Scientist: How does an antibody grip a surface that mixes positively charged arginines, aromatic rings and exposed backbone? That is the problem at this site on bacterial acylphosphatase.

The target sequence is: MHDHFPAETQHIARRAWRVRGRVQGVGFRAFVQRHGRALGLVGWAQNLPDGSVEVVAEGAPETLALLRDYLQQGPRWAVVTAVEEIPPPADLGHARHDFVIR

The starting antibody Fv is: VH: EVQLVQSGAEVKKPGESLKISCKGSGYNFLLTYMGWVRQMPGKGLEWMGDIEPFLLDTTYSEKFKVQVTISADKSISTAYLQWSSLKASDTAMYYCARLNNSVRGGEQVVDDYWGQGTLVTVSS VL: DIVMTQTPLSLSVTPGQPASISCRSSQSLLDENGNNLVHWYLQKPGQSPQLLIYKASNRASGVPDRFSGSGSGTDFTLKISRVEAEDVGVYYCSQVFPKPLTFGQGTKVEIK

Backbone model:
């Protein structure tokens, strides 16, 4: 998708986070996917080699803020110690139309 | 101020149904799990299960999985614990609890809040 | 399920003296990030449980510094440096991962 966004891009934003803590092996990526889909966001959740989870999401700024708040909670069995905002990727590739686990 | 307010004490007979409630206020109810904990008379604490109120996903302890139903009503920020057929052994104090492991400001802070408890007495 | 074993089950303490409560888990509660996934609660007479210590050693908001937690892996300790009348109640340790959440049996602390 090489879409141009309208000159007025305040309706759609892209954000990314690294989530640290006891966040792998606890259903974290599925939690993010289900919440992201229910919020109408696209993007992904991905385990990183250092034990953290990378989350990339695109959609309305207000719903992105809600997703960030869900990342701070995490699923029942997770222990979230940090949610760090990081630069988002230049495009979503295959995740442009869905919220996926990578 | 975060508050969890539970419905009042109940006196029931075996075989009757019961639904008790826990209303959360002072926070976004949809952002955190609501758990239920049983304390039998003179005994310790037992986690029964919880609900994620945005998606309505429930998790149960195996001990309680077929004995109770956990649910929520998002529109009134209320979680429920329900029995279809009470037994005398269900006599206990029941707490709702918001167990939050989120971190803000770079330091882990665990904000746990408990309801005042609902005493359920089941006797002939 | 992880079994949390507390000792002693009851403790009678002279006011102003220290108290120590042990909690042992049936498997390690240390995660890969160095967190010990154990909390301590106090249930005062007639009250709901309240969080005292989280992640083994961190005091919850408003908890006096006479309370401290320590331990790692499978062995955890709650210490009260000088017991006061308001500290009476039942103390529980709890693990928060993995599922299901489980509690120790409780330690009743009384003043002599």
């Amino acid at each position: 998708m090489h879409d141009h966004f309208p000159a007025e891009t305040q309706h759609i934003a892209r954000r990314a986070w690294r989530v640290r803590g006891r966040v792998q092996g606890v259903g974290f990526r599925a939690f993010v996917q289900r919440h992201g889909r229910a919020l109408g966001l696209v993007g992904w959740a991905q385990n990183l080699p250092d034990g953290s989870v990378e989350v990339v999401a695109e959609g309305a700024p207000e719903t992105l803020a809600l997703l960030r708040d869900y990342l701070q909670q995490g699923p029942r069995w997770a222990v979230v110690t940090a949610v760090e905002e990081i630069p988002p990727p230049a495009d979503l590739g295959h995740a442009r139309h869905d919220f996926v686990i990578r | 101020e975060v508050q969890l307010v539970q419905s009042g004490a109940e006196v029931k007979k075996p075989g009757e149904s019961l639904k008790i409630s826990c209303k959360g206020s002072g926070y976004n109810f949809l952002l955190t799990y609501m758990g239920w904990v049983r304390q039998m008379p003179g005994k310790g604490l037992e986690w029964m299960g919880d609900i994620e109120p945005f998606l309505l996903d429930t998790t149960y302890s195996e001990k309680f999985k077929v004995q109770v139903t956990i649910s929520a009503d998002k529109s009134i920020s209320t979680a429920y614990l329900q029995w279809s057929s009470l037994k005398a052994s269900d006599t206990a104090m029941y707490y709702c609890a918001r167990l939050n492991n989120s971190v803000r400001g770079g330091e882990q802070v665990v904000d746990d809040y408990w309801g005042q408890g609902t005493l359920v007495t089941v006797s002939s | 399920d992880i079994v949390m074993t507390q000792t002693p089950l009851s403790l009678s303490v002279t006011p102003g003296q220290p108290a120590s409560i042990s909690c042992r888990s049936s498997q390690s509660l240390l995660d890969e990030n160095g967190n010990n996934l154990v909390h301590w609660y106090l249930q005062k007479p007639g009250q709901s449980p309240q969080l005292l210590i989280y992640k083994a050693s961190n005091r919850a908001s408003g908890v006096p510094d006479r309370f401290s937690g320590s331990g790692s892996g499978t062995d955890f300790t709650l210490k009260i440096s000088r017991v006061e009348a308001e500290d009476v109640g039942v103390y529980y340790c709890s693990q928060v991962f993995p599922k299901p959440l489980t509690f120790g049996q409780g330690t009743k602390v009384e003043i002599k």

Colleague: The structures and outcomes here are all computed, not measured. Binder residues carry HC or LC, for heavy or light chain, and the rest are the target's. Numbering runs sequentially along each chain. Each variant is compared with the reference, the best design so far.

Scientist: HC Glu52 rests against target His35 and hydrogen-bonds to it. What does HC glutamate 52 to arginine do?

Colleague: Computed binding goes down sharply, and no reliable pose emerges. A longer, positive side chain probably cannot replace glutamate as the histidine's partner.

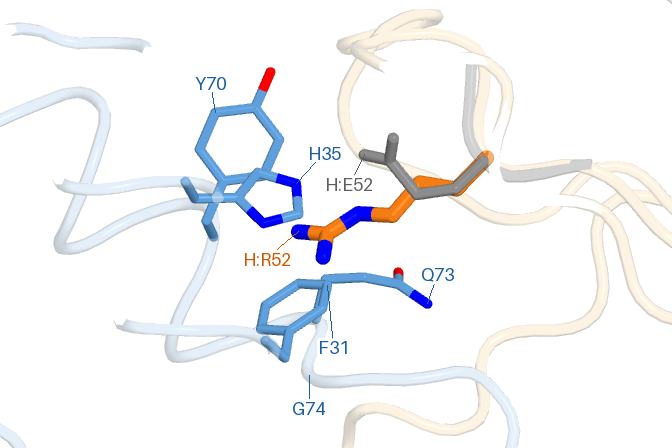
HC glutamate 52 (gray) to arginine (orange), laid onto the earlier pose, with target Phe31, His35 and Tyr70 (blue). The close-ups each come from a single predicted structure, whose polar contacts are dashed; the description keeps to bonds found in a majority of the models.

Scientist: HC Leu55 lies against target Arg34 and His35. What about HC leucine 55 to serine?

Colleague: It is predicted to bind far worse. The antibody's placement becomes uncertain, perhaps because serine is too small to cover that stretch of helix.

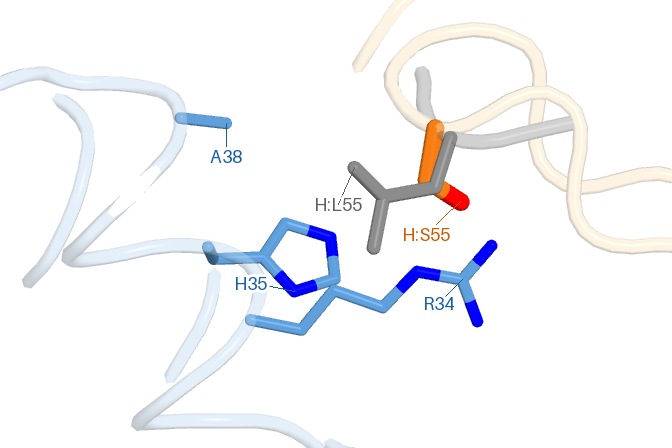
HC leucine 55 to serine, with target Arg34, His35 and Ala38.

Scientist: And HC leucine 31 to tryptophan, where leucine touches target Asp69 and Tyr70?

Colleague: The modelled interface deteriorates badly, leaving no trustworthy pose. The double ring may be too bulky there.

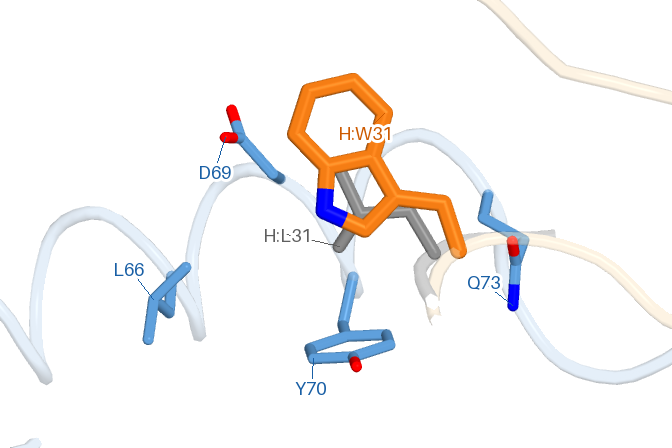
HC leucine 31 to tryptophan, with target Leu66, Asp69 and Tyr70.

Scientist: LC Leu101 only grazes target Trp77. What follows from LC leucine 101 to aspartate?

Colleague: The modelled interface improves greatly, and this becomes the reference. Aspartate forms a salt bridge with target Arg76 and a hydrogen bond to Trp77, apparently satisfying polar groups that leucine cannot. Elsewhere, HC Thr59 meets Trp77, and HC Asn101 bonds to the target backbone.

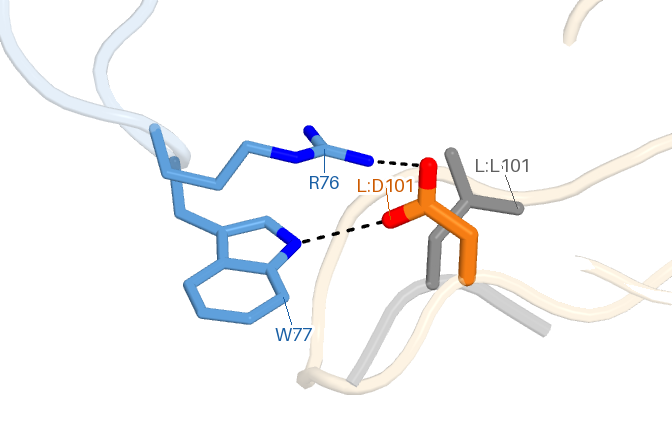
LC leucine 101 to aspartate, with target Arg76 and Trp77.

Scientist: LC Asn33 hydrogen-bonds to the backbone of target Gly21. How does LC asparagine 33 to glutamine fare?

Colleague: Computed binding holds about level, so asparagine stays. Glutamine leans on Gly21 without the bond, suggesting that bond is dispensable.

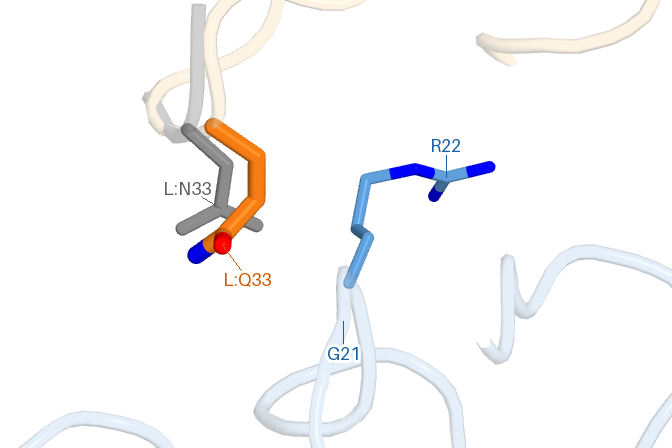
LC asparagine 33 to glutamine, with target Gly21 and Arg22.

Scientist: Back at the contact with target Arg34 and His35, what about HC leucine 55 to glutamine?

Colleague: It is predicted to impair binding severely. Glutamine keeps only Arg34, and HC Glu52 also loses its packing against His35. A polar amide seems a poor replacement for leucine's hydrocarbon.

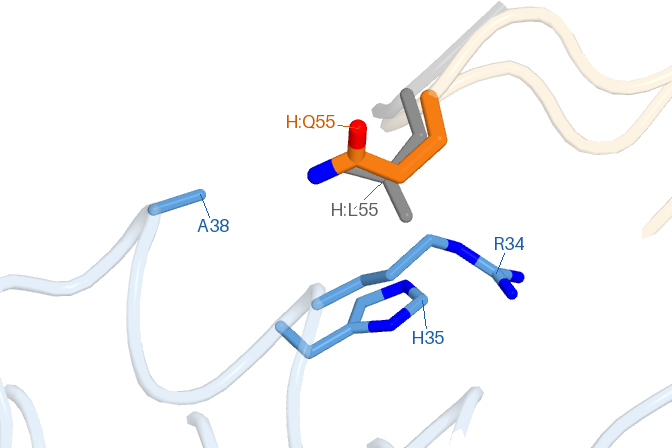
HC leucine 55 to glutamine, with target Arg34, His35 and Ala38.

Scientist: HC Leu99 just brushes target Gln73. What happens with HC leucine 99 to aspartate?

Colleague: By the model, it is much less likely to bind. Aspartate finds no lasting partner, and other binder contacts with target Gln72, Gln73 and Arg76 disappear. Leucine may support the shape of its loop.

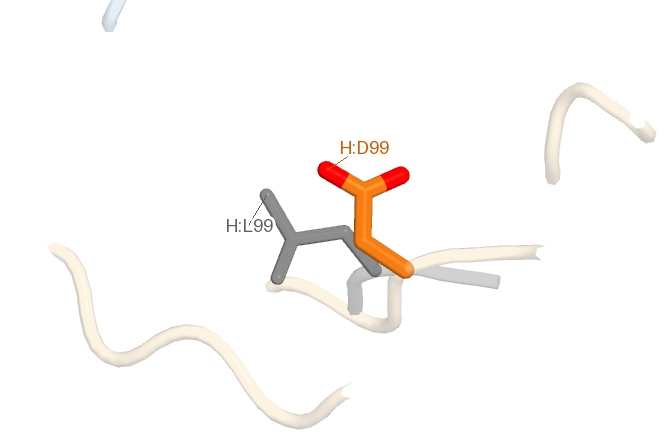
HC leucine 99 to aspartate, with no target residue near enough to draw.

Scientist: HC Tyr33 sits against target Pro75 and Arg76, hydrogen-bonding to the latter's backbone. What about HC tyrosine 33 to glutamate?

Colleague: Computed binding drops steeply, with no dependable pose. A negative charge near arginine apparently cannot make up for the ring's broad surface.

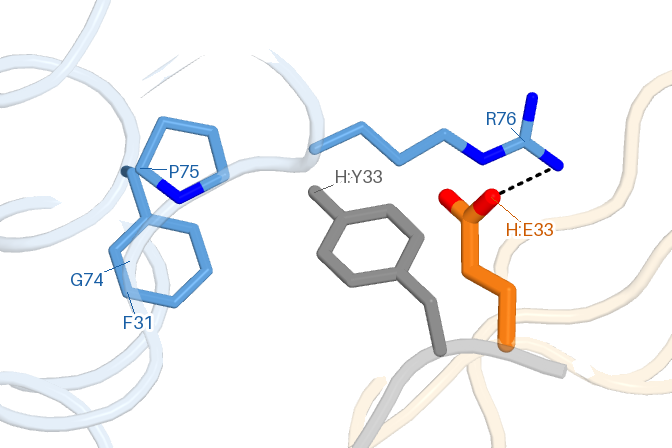
HC tyrosine 33 to glutamate, with target Phe31, Pro75 and Arg76.

Scientist: What does HC leucine 55 to serine do in the current reference, where leucine still meets target Arg34 and His35?

Colleague: Again it is predicted to bind far worse. Serine scarcely reaches Arg34, and HC Gln108 loses contacts with target Val80 and Thr81. The added salt bridge does not seem to compensate.

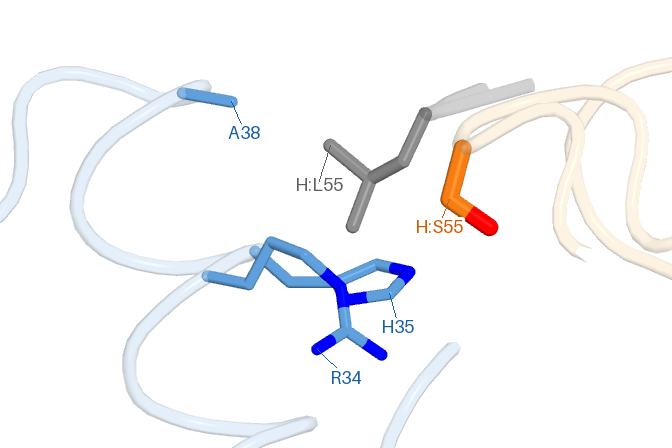
HC leucine 55 to serine, beside target Arg34, His35 and Ala38.

Scientist: And HC leucine 31 to phenylalanine, at the contact with target Asp69 and Tyr70?

Colleague: The modelled interface deteriorates. Phenylalanine keeps both contacts and adds target Leu66, so lost contact is no explanation. Taken with tryptophan, it suggests that aromatic bulk fits poorly here.

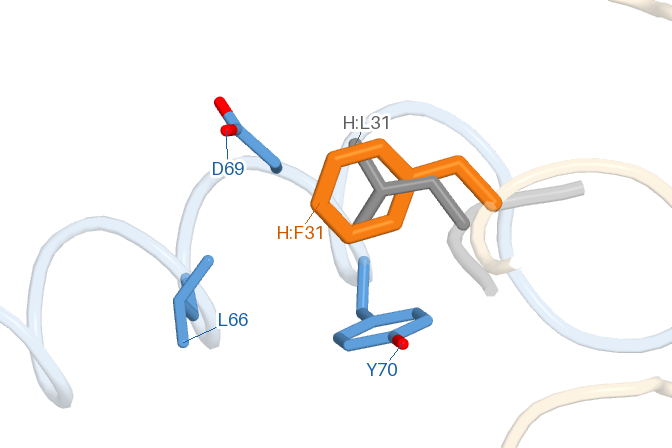
HC leucine 31 to phenylalanine, with target Leu66, Asp69 and Tyr70.

Scientist: HC Asn100 hydrogen-bonds to target Gln73. How does HC asparagine 100 to aspartate compare?

Colleague: It is predicted to impair binding. That bond survives, but those from HC Val103 to target Gln72 and LC Asp101 to target Trp77 go. The charge may unsettle the surrounding loops.

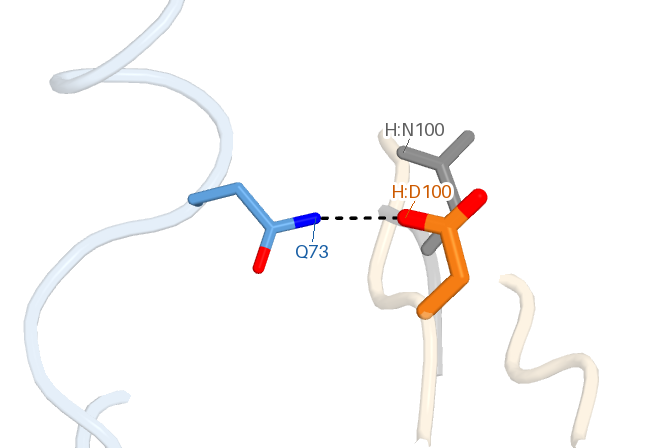
HC asparagine 100 to aspartate, with target Gln73.

Scientist: What about HC leucine 55 to tyrosine, replacing the side chain that covers target Arg34 and His35?

Colleague: Computed binding goes down a long way. Tyrosine touches both, bonds to their backbone and reaches Ala38, but HC Glu52 loses its hold on His35. With serine and glutamine, this points to a need for a medium-sized, nonpolar side chain.

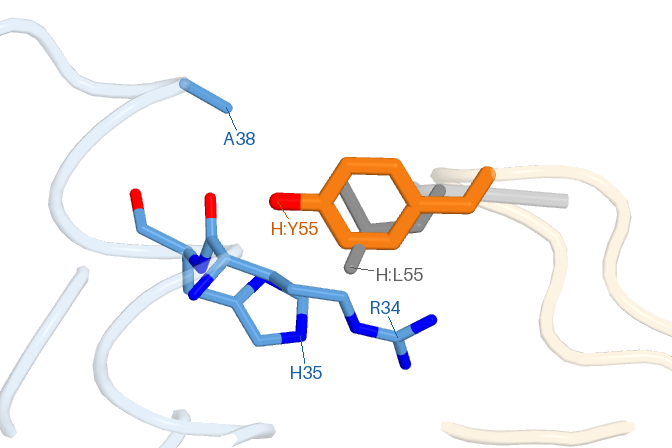
HC leucine 55 to tyrosine, with target Arg34, His35 and Ala38.

Scientist: HC Asn101 hydrogen-bonds to the backbone of target Gln72 and Val80, and through its own backbone to Gln73. What does HC asparagine 101 to lysine do?

Colleague: It is predicted to bind better and becomes the reference. Lysine lies along target Gln73 and Arg76 and bonds to the backbone of Pro75, Arg76 and Ala78. Its long reach probably brings the amino group to that loop's carbonyl oxygens, which suit a positive charge even beside an arginine.

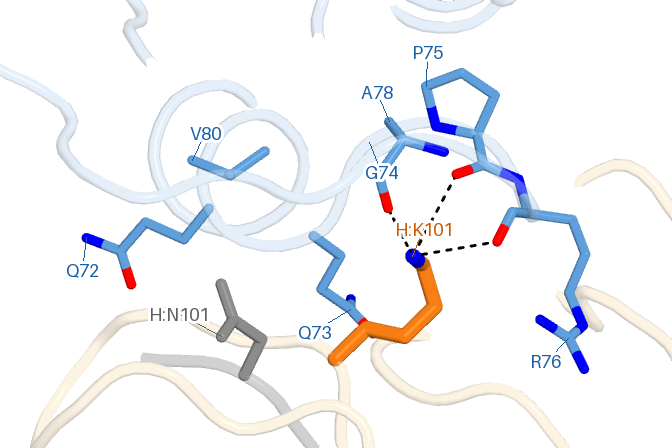
HC asparagine 101 to lysine, with target Gln73, Pro75, Arg76 and Ala78.

Scientist: LC Glu32 has a salt bridge with target Arg22. What about LC glutamate 32 to aspartate?

Colleague: Predicted binding is essentially unchanged, and the reference stands. The shorter side chain loses the bridge, which therefore seems to contribute little.

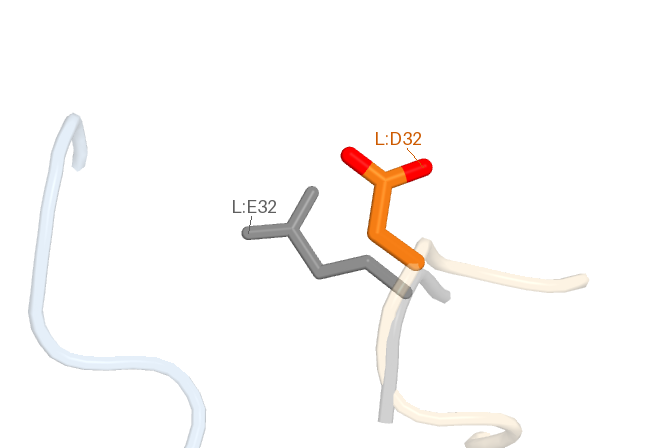
LC glutamate 32 to aspartate, the old binder laid onto the new pose, with no target residue in range.

Scientist: HC Glu107 has no stable contact with the target. What comes of HC glutamate 107 to arginine?

Colleague: By the model, it is about as likely to bind, so glutamate stays. Arginine finds no partner either, which probably explains why reversing the charge is tolerated.

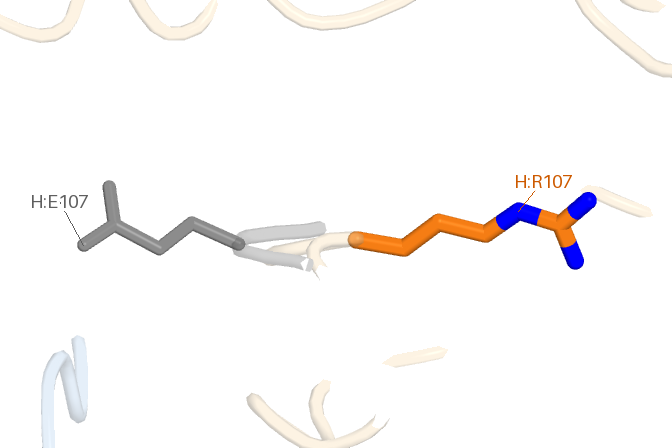
HC glutamate 107 to arginine, the old binder laid onto the new pose, with no target residue nearby.

Scientist: And HC valine 109 to alanine, where valine lightly touches target Val79?

Colleague: The modelled interface is about as good, and valine is kept. Alanine gives up a contact that appears marginal anyway.

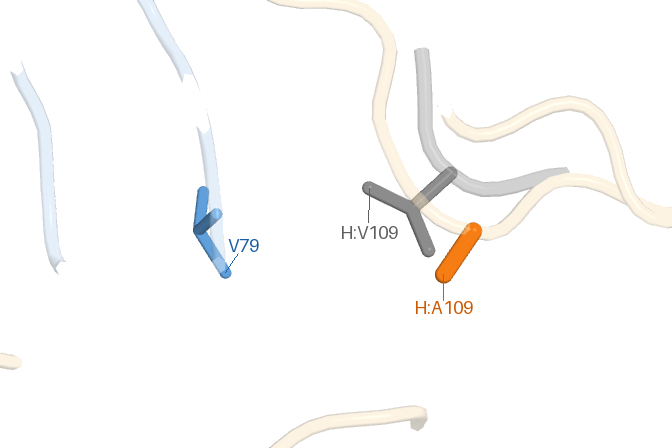
HC valine 109 to alanine, with target Val79.

Scientist: LC Pro98 makes no persistent target contact. How does LC proline 98 to glutamine fare?

Colleague: Computed binding goes up, making this the reference. Glutamine only skims target Trp77. Meanwhile HC Tyr33 trades hydrogen bonds to the target backbone for packing against Phe31 and Pro75, and HC Glu52 gains packing on His35. Removing proline may let the interface settle differently, though the contacts leave the cause unclear.

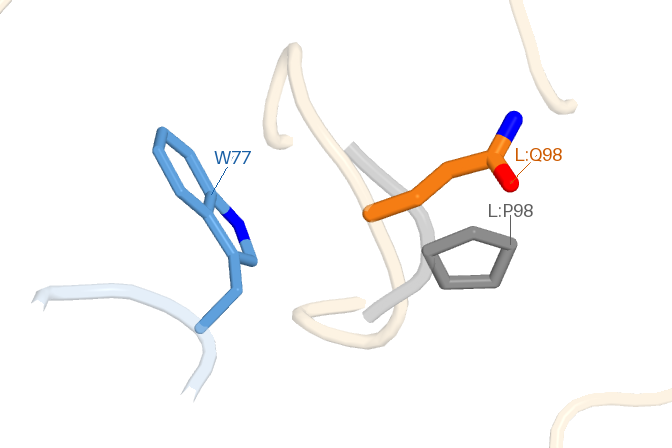
LC proline 98 to glutamine, the old binder laid onto the new pose, with target Trp77.

Scientist: LC Asn35 is in faint contact with target Val79. What about LC asparagine 35 to arginine?

Colleague: Predicted binding hardly moves, so the reference stays. Arginine reaches target Thr81, apparently for no net benefit.

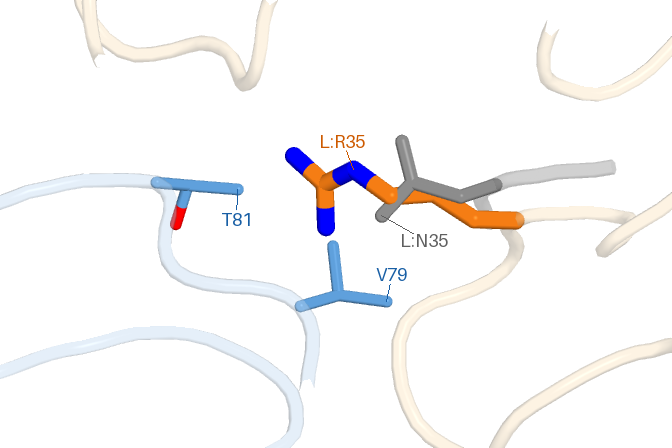
LC asparagine 35 to arginine, with target Val79 and Thr81.

Scientist: Which design comes out best overall?

Colleague: The one combining LC leucine 101 to aspartate, HC asparagine 101 to lysine and LC proline 98 to glutamine. It is predicted to bind far better than the start.

Its sequence is: VH: EVQLVQSGAEVKKPGESLKISCKGSGYNFLLTYMGWVRQMPGKGLEWMGDIEPFLLDTTYSEKFKVQVTISADKSISTAYLQWSSLKASDTAMYYCARLNKSVRGGEQVVDDYWGQGTLVTVSS VL: DIVMTQTPLSLSVTPGQPASISCRSSQSLLDENGNNLVHWYLQKPGQSPQLLIYKASNRASGVPDRFSGSGSGTDFTLKISRVEAEDVGVYYCSQVFQKPDTFGQGTKVEIK

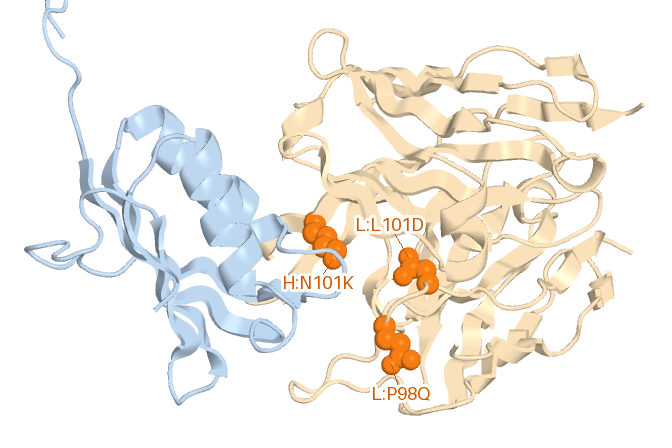
The whole final complex, with the target pale blue, the binder pale orange and the substituted side chains as orange spheres.

Scientist: So what does this target want from a binder?

Colleague: Around target Arg76 and Trp77, the predictions favor carboxylates at HC Asp50 and LC Asp101, a ring at HC Tyr33, and a long donor to the backbone at HC Lys101. Along the helices, they favor medium-sized aliphatic side chains at HC Leu31 and HC Leu55, with HC Glu52 holding target His35. HC Phe54 and HC Asp57 also contact the helices, though they, like HC Asp50, are never varied. Glutamine is preferred to proline at LC 98.

The predictions argue against aromatic bulk at HC 31 or 55, small or polar side chains at HC 55, arginine at HC 52, and acids at HC 33, 99 or 100. Peripheral substitutions mostly change little, and extra contacts alone do not ensure better computed binding.